# Redesigning a minibinder for diaminobutyrate acetyltransferase

The target is diaminobutyrate acetyltransferase from Mycobacteriales.

Target sequence: MNRSSSHVAPQRSVAILRNVTPNDASAIFRIARTVELDMNSHYIYTLWCRDYSEYTAIALDDNGGVLGFIMCYPRPSDPDHLFIWQAGIIPEARGLGLAVALLHHVFSGKFSYVECTITPNNSASLRFLQKFADQVGAPLKISLFLSEEDLGGSGHEREDLVSIGAIPAMASQPVTS

Starting binder: SEEDRREIERLKREGERAYRRYLRKKGARRYMRFFKAYKAYLEYLHRVGPDPEEFRAASREFLELVS

In silico complex, binder last:
């Protein structure tokens, strides 16, 4: 399990948040390998950055170093549901709120639900998701989603669905000034 | 320029005001207004600001508020 970086005082505190281009895929690929996410080919990360750039973002320091990323998409059958596919923060930049900042950047007030799958013991992702849920004032629910059999029966743990919502839409806010 | 400095200060105040509004009545709409306002301030400061240390300090404050 990971260590919280909260007792390590990182020297990096600069966060530039922006959507990706295909050129950002190499940095995402390297971070995903470094933080031991389920890896995909560089090709998949590149295609994702091209096709889902609107829902994929990176955090940068002021020298252009990539500190972390989030890769999302609106679910095809439920476009109001923003699904987080992968996210990762380099160890040196953890504990600074970057993951939740990246999620807010992509969420942009435009979705009724934010969802993710987690394995049962992924407490770091659950903490990050609970923080987002608290900030938007929406309930967080967990349910069985993908069984080990659904994942090929090759030892991949089951994946539970974390669903945050319903989140009130930003549209049509009364002007009360 | 003076125009740039004035806009930096306006955006900063708007971000701070939006955060205070969020604290008085917490919820998604007010949090997103705060988040977007503070990001606009940071983006402007980064683009036109004369001093990297000012941007770094502002970004640290933003991350503290977000976390």
């Amino acid at each position: 399990m990971n260590r919280s970086s909260s007792h390590v005082a990182p020297q990096r505190s600069v966060a530039i948040l922006r959507n990706v281009t295909p050129n950002d895929a190499s940095a995402i690929f390297r971070i995903a390998r470094t933080v031991e996410l389920d890896m995909n080919s560089h090709y998949i990360y590149t295609l994702w950055c091209r096709d889902y750039s609107e829902y994929t973002a990176i955090a940068l320091d002021d020298n252009g170093g990539v500190l972390g990323f989030i890769m999302c998409y609106p679910r095809p059958s439920d476009p109001d549901h923003l699904f987080i596919w992968q996210a990762g923060i380099i160890p040196e930049a953890r504990g600074l709120g970057l993951a939740v900042a990246l999620l807010h950047h992509v969420f942009s007030g435009k979705f009724s639900y934010v969802e993710c799958t987690i394995t049962p013991n992924n407490s770091a992702s659950l903490r990050f998701l609970q923080k987002f849920a608290d900030q938007v004032g929406a309930p967080l629910k967990i349910s069985l989603f993908l069984s080990e059999e659904d994942l090929g029966g090759s030892g991949h743990e089951r994946e539970d669905l974390v669903s945050i919502g319903a989140i009130p839409a930003m549209a049509s806010q009364p002007v009360t000034s | 320029s003076e125009e740039d400095r004035r806009e930096i200060e306006r955006l900063k105040r708007e971000g701070e005001r939006a955060y205070r509004r969020y604290l008085r009545k917490k919820g998604a709409r007010r949090y997103m207004r705060f988040f977007k306002a503070y990001k606009a301030y940071l983006e402007y400061l980064h683009r036109v600001g004369p001093d990297p240390e000012e941007f770094r300090a502002a970004s640290r404050e933003f991350l503290e508020l977000v976390s």

All structures and binding effects here are computed rather than measured, so they may be mistaken.

## 1. A28V/M32F/R60Q

Binder residues A28 and R60 form backbone hydrogen bonds with the target's V136 and S13, respectively, while M32 rests against its H104, F107, S108 and M170.

The variant scores far below the starting design. V28 reaches more hydrophobic surface, but both backbone bonds disappear, and F32 loses the target's H104 and F107. The extra bulk may keep the binder from seating closely, though no single swap can be blamed.

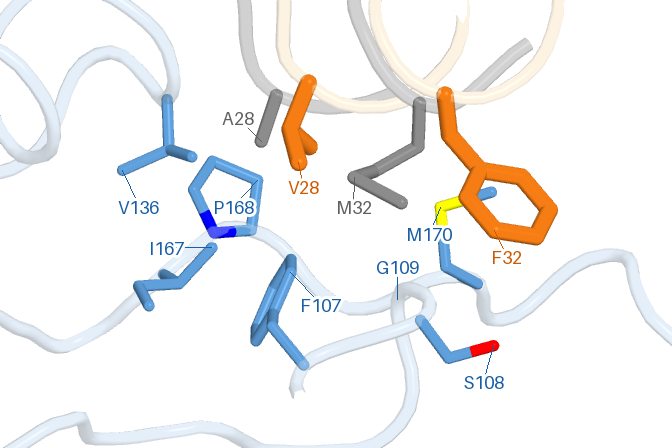
A28V and M32F near target F107, S108, V136 and M170, with old side chains in gray, new ones in orange and target residues in blue. Throughout, dashed lines are the polar contacts of just the one model drawn; the text follows the consensus of the predictions, so the two can differ.

## 2. R47E

This swap reverses a charge on the binder's second helix, where R47 has no steady contact with the target.

Predicted binding is about the same, and the swap is dropped. E47 also stays clear of the target, which probably explains the tolerance.

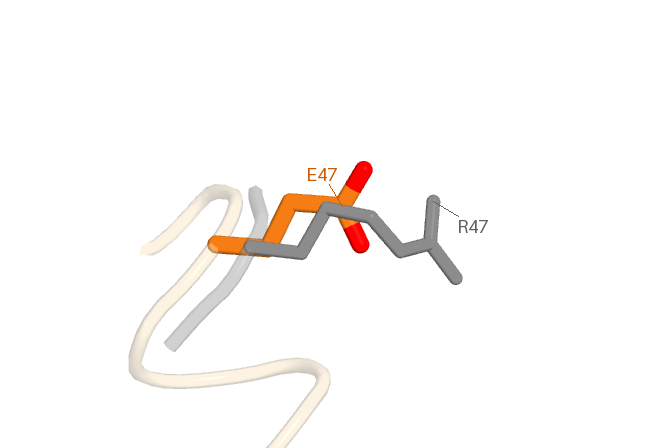
R47E, with no target residue close enough to draw.

## 3. Y31R/E43D/R60S

The binder's Y31 packs against target H104 and Q135 and hydrogen-bonds to the latter. Its E43 grazes target L17, and its R60 meets target S13.

The result is a much poorer predicted binder that cannot be placed reliably. Arginine may be a poor substitute for the packing ring at 31, but the other swaps could also be responsible.

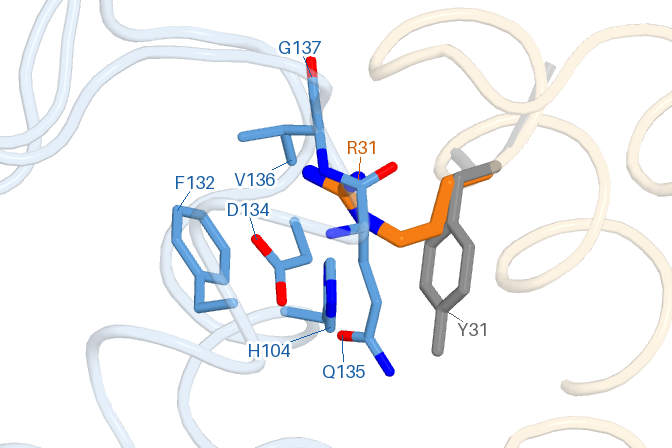
Y31R laid onto the earlier pose, near target H104, Q135 and V136.

## 4. R29K/F55E/S59K

Binder R29 hydrogen-bonds to the backbone of target A169. On the third helix, F55 covers target V14 and I16, and S59 bonds to the backbone of target S13.

By the model, this variant is far less likely to bind, and its position is uncertain. Putting charges at 55 and 59 against a hydrophobic patch is a plausible cause.

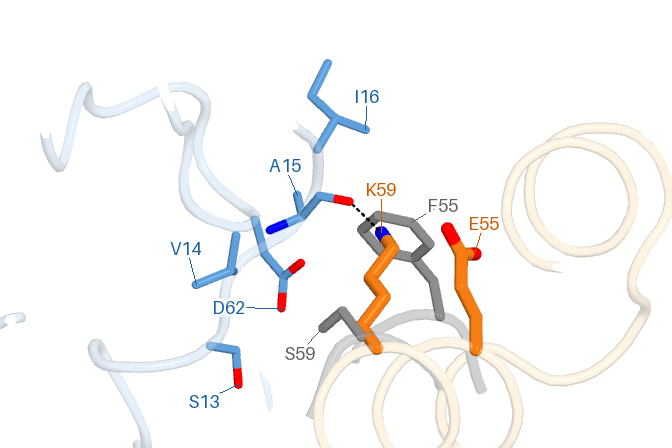
S59K and F55E beside target S13, V14, I16 and D62.

## 5. Y22E/Y31W/S67A

Binder Y22 and S67 only brush the target, both near its Q135, whereas Y31 packs firmly on target H104 and Q135.

Together the swaps are predicted to impair binding severely, and no dependable pose emerges. Tryptophan may be too bulky at 31, though its effect is not isolated.

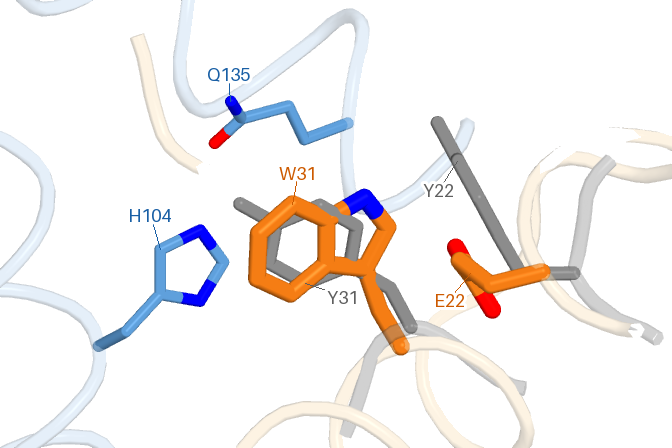
Y31W and Y22E near target H104 and Q135.

## 6. R33F/F35M/R60T

The binder's F35 lies on a target helix, against A101, H104 and H105. Binder R33 has no regular partner, and R60 contacts target S13.

This combination is computed to be strongly unfavorable, leaving the binding mode unresolved. Methionine may fail to replace a flat ring against the histidines, although the change at 60 is another suspect.

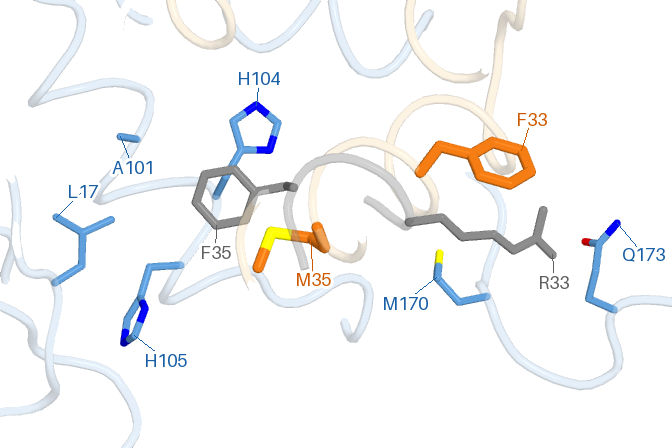
F35M and R33F laid onto the earlier pose, near target A101, H104, H105 and M170.

## 7. R33Q/F35H/K39R

Binder R33 is free of the target, F35 sits on the target's A101, H104 and H105, and K39 hydrogen-bonds to that same H105.

The variant scores well below the starting design, with no trustworthy pose. Histidine keeps a ring at 35 but is more polar, so the site may need hydrophobicity as well as shape. The accompanying swaps leave that unproven.

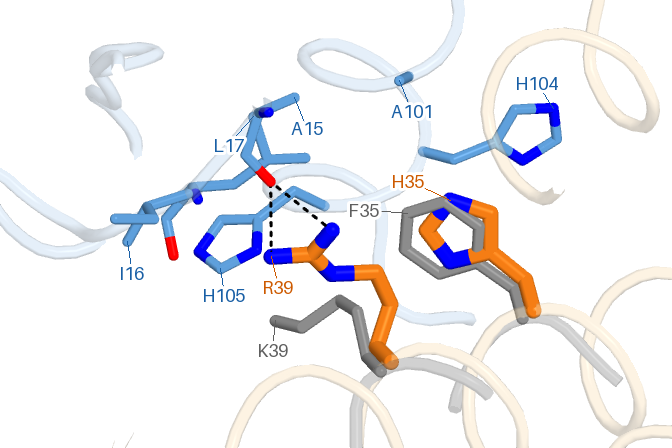
F35H and K39R near target L17, A101, H104 and H105.

## 8. R29E/Y31M/K39Q

Binder R29, Y31 and K39 hydrogen-bond to the target's A169 backbone, Q135 and H105, respectively.

This is a better predicted binder, and it becomes the best design so far. Those hydrogen bonds are gone, but E29 still touches target M170, M31 keeps the packing on target H104 and Q135, and binder F35 now reaches target L17. Q39 makes only glancing contact. Flexible methionine may let the helix settle more snugly, though the credit belongs to the swaps as a set.

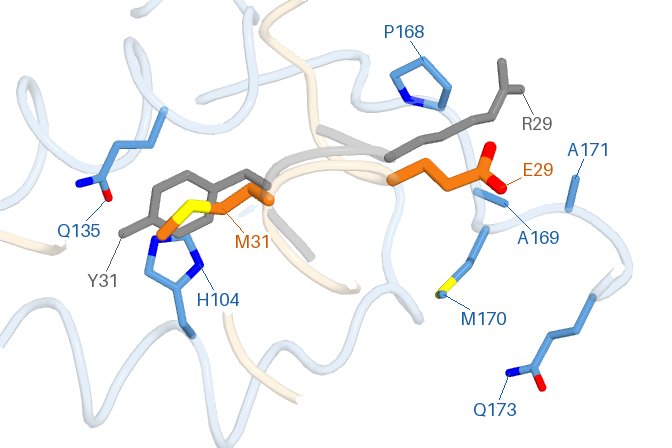
Y31M and R29E near target H104, Q135, A169 and M170.

## 9. E3A

E3 sits near the start of the binder's first helix, without any lasting target contact.

The variant scores level with the best design so far and is not kept. A3 makes no contact either, so this charge seems to matter little.

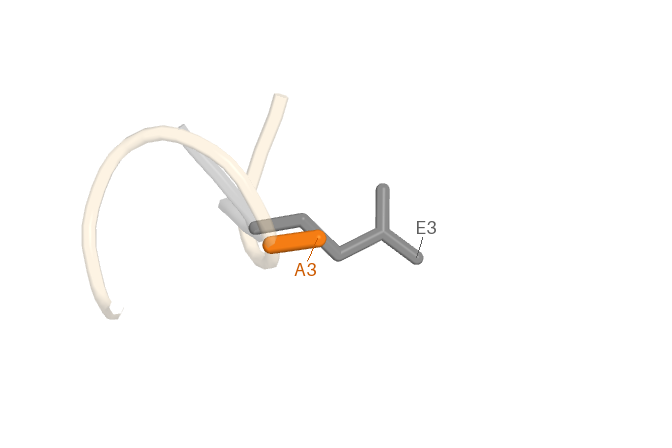
E3A, with no target residue in drawing range.

## 10. S59Y

In the best design so far, binder S59 tucks against target V14 and hydrogen-bonds to the backbone of target A15.

Tyrosine makes the design far less likely to bind, by the model, and no clear pose remains. A large ring probably cannot fit where serine approaches the target's backbone so closely.

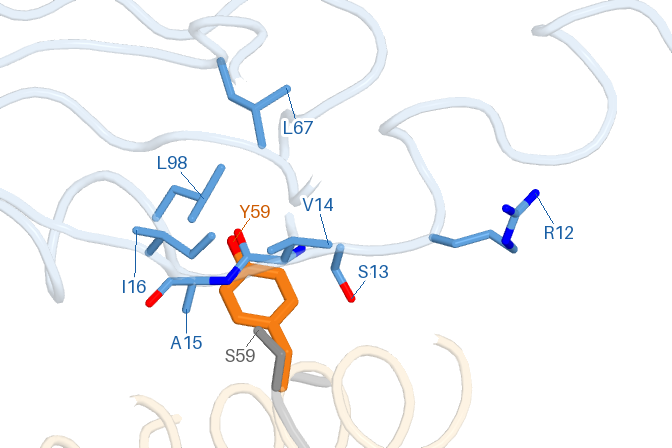
S59Y laid onto the earlier pose, near target S13, V14, A15 and I16.

## 11. M32Q

Binder M32, on the second helix, now packs against target S108 and M170.

Glutamine is predicted to improve binding, and this variant takes over as the best design so far. Q32 hydrogen-bonds to the backbone of target H104 and packs on target F107, S108, G109 and M170. It is about as long as methionine, and its amide likely satisfies a backbone carbonyl near the end of the target's helix.

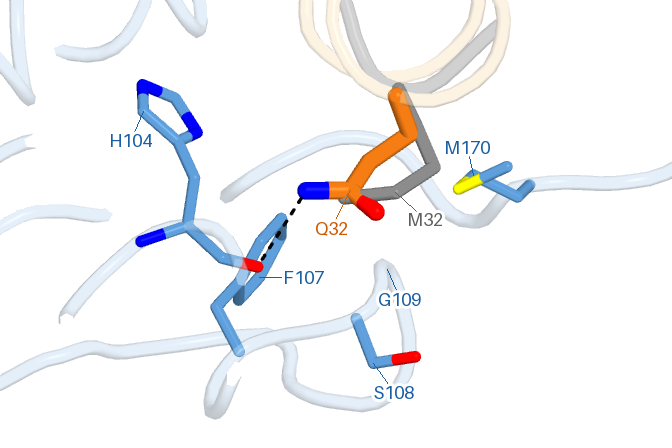
M32Q among target H104, F107, S108, G109 and M170.

## 12. Q32Y/S59V/S67R

Binder Q32 and S59 hydrogen-bond to the target's backbone at H104 and V14, respectively. The terminal S67 skims target G97 and K131.

The variant scores far below the best design so far. R67 gains contacts with the target's G95 to G97 loop and K131, but Y32 and V59 both lose their hydrogen bonds. Like phenylalanine earlier, Y32 misses target H104 and F107, hinting that rings fit poorly here.

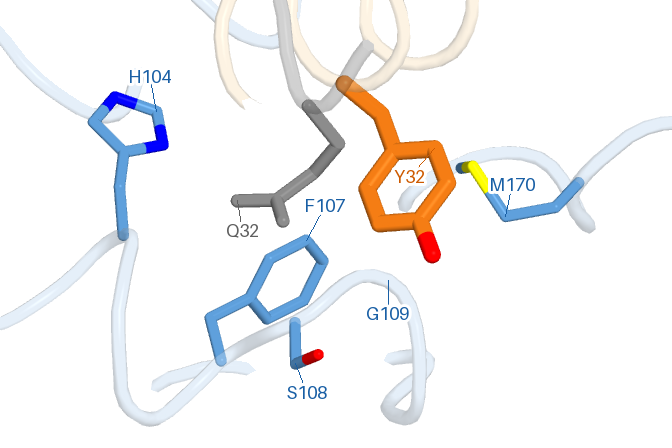
Q32Y near target H104, F107, S108, G109 and M170.

## 13. L42V

L42 lies on the binder's second helix and makes no consistent target contact.

Valine is computed to be highly unfavorable, and the binder has no well-defined placement. The contacts do not explain this. Being shorter and less suited to helices, valine may disturb the binder's own fold.

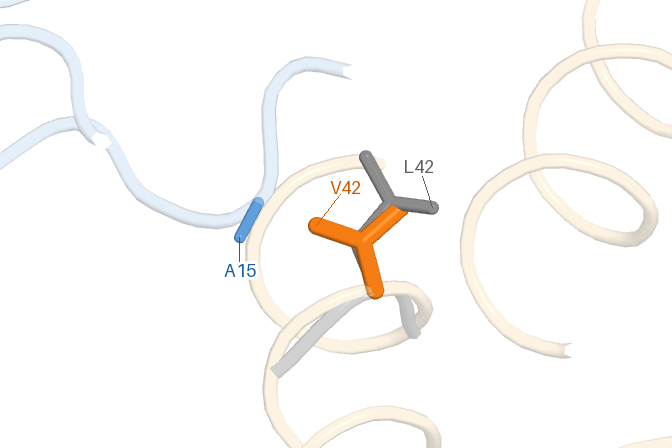
L42V laid onto the earlier pose, near target A15.

## 14. E9D/Y19W/L42V

Binder E9 and Y19 belong to the first helix and, like L42, do not regularly touch the target.

The combination is a far poorer predicted binder. The new residues form no steady contacts, yet the pose shifts: binder H46 leaves target I16, and binder R56 loses its salt bridge to target D62. L42V could account for the drop, given its effect alone.

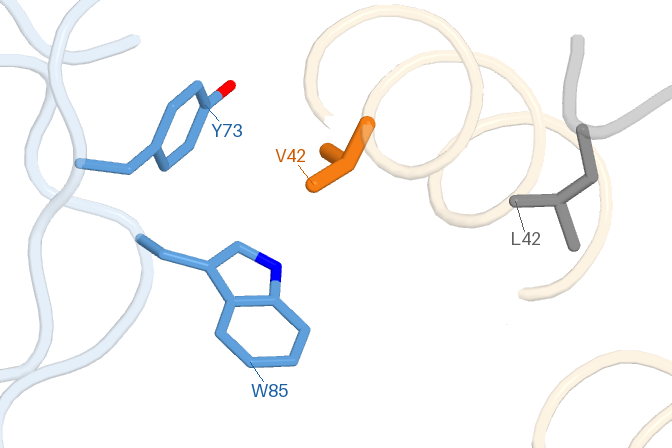
L42V near target Y73 and W85, with the old binder laid onto the new pose.

## 15. V48Y

Binder V48, late in the second helix, has no stable target partner.

Predicted binding is essentially unchanged, so the swap is set aside. Y48 stays off the target too, and there is apparently room for its ring.

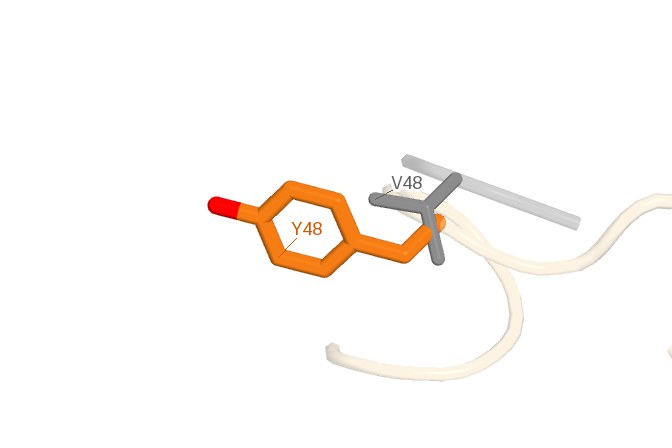
V48Y, with no target residue near enough to show.

## 16. F55M

The binder's F55 presses against target V14 and D62.

Methionine is predicted to impair binding sharply. M55 retains the V14 contact but loses D62, suggesting that hydrophobicity alone is insufficient and the broad ring matters.

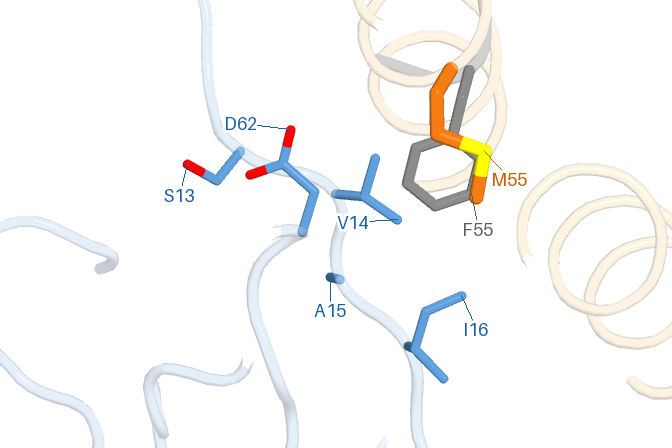
F55M beside target V14, I16 and D62.

## What this target wants

The best design overall is variant 11, carrying R29E/Y31M/M32Q/K39Q. It is a far better predicted binder than the start, with a confidently modelled interface.

Final binder: SEEDRREIERLKREGERAYRRYLRKKGAERMQRFFKAYQAYLEYLHRVGPDPEEFRAASREFLELVS

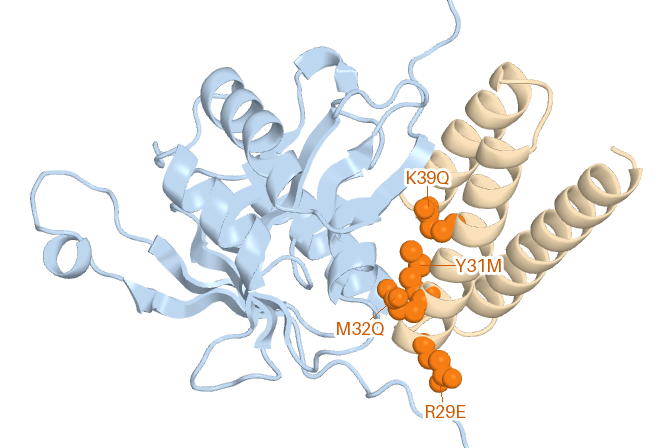
The final complex, with the target in pale blue, the binder in pale orange and the changed side chains as orange spheres.

On the binder's second helix, the predictions favor glutamine at 32, bonding to the backbone of target H104, and phenylalanine at 35, covering target L17, A101, H104 and H105. A small A28 against target V136 and a flexible M31 against target H104 and Q135 also appear suitable. Support for positions 28, 31 and 35, as for E29 and Q39, comes only from combined swaps.

On the third helix, the predictions favor phenylalanine at 55 and a small, hydrogen-bonding serine at 59, both beside target V14. Binder R56 pairs with target D62, while H46, L63 and V66 add packing, though these were never varied.

The model disfavors bulk at 59, losing the ring at 55, valine at 42 and, less certainly, rings at 32 or replacing R60. The swaps tried at 3, 47 and 48, away from the interface, make little predicted difference.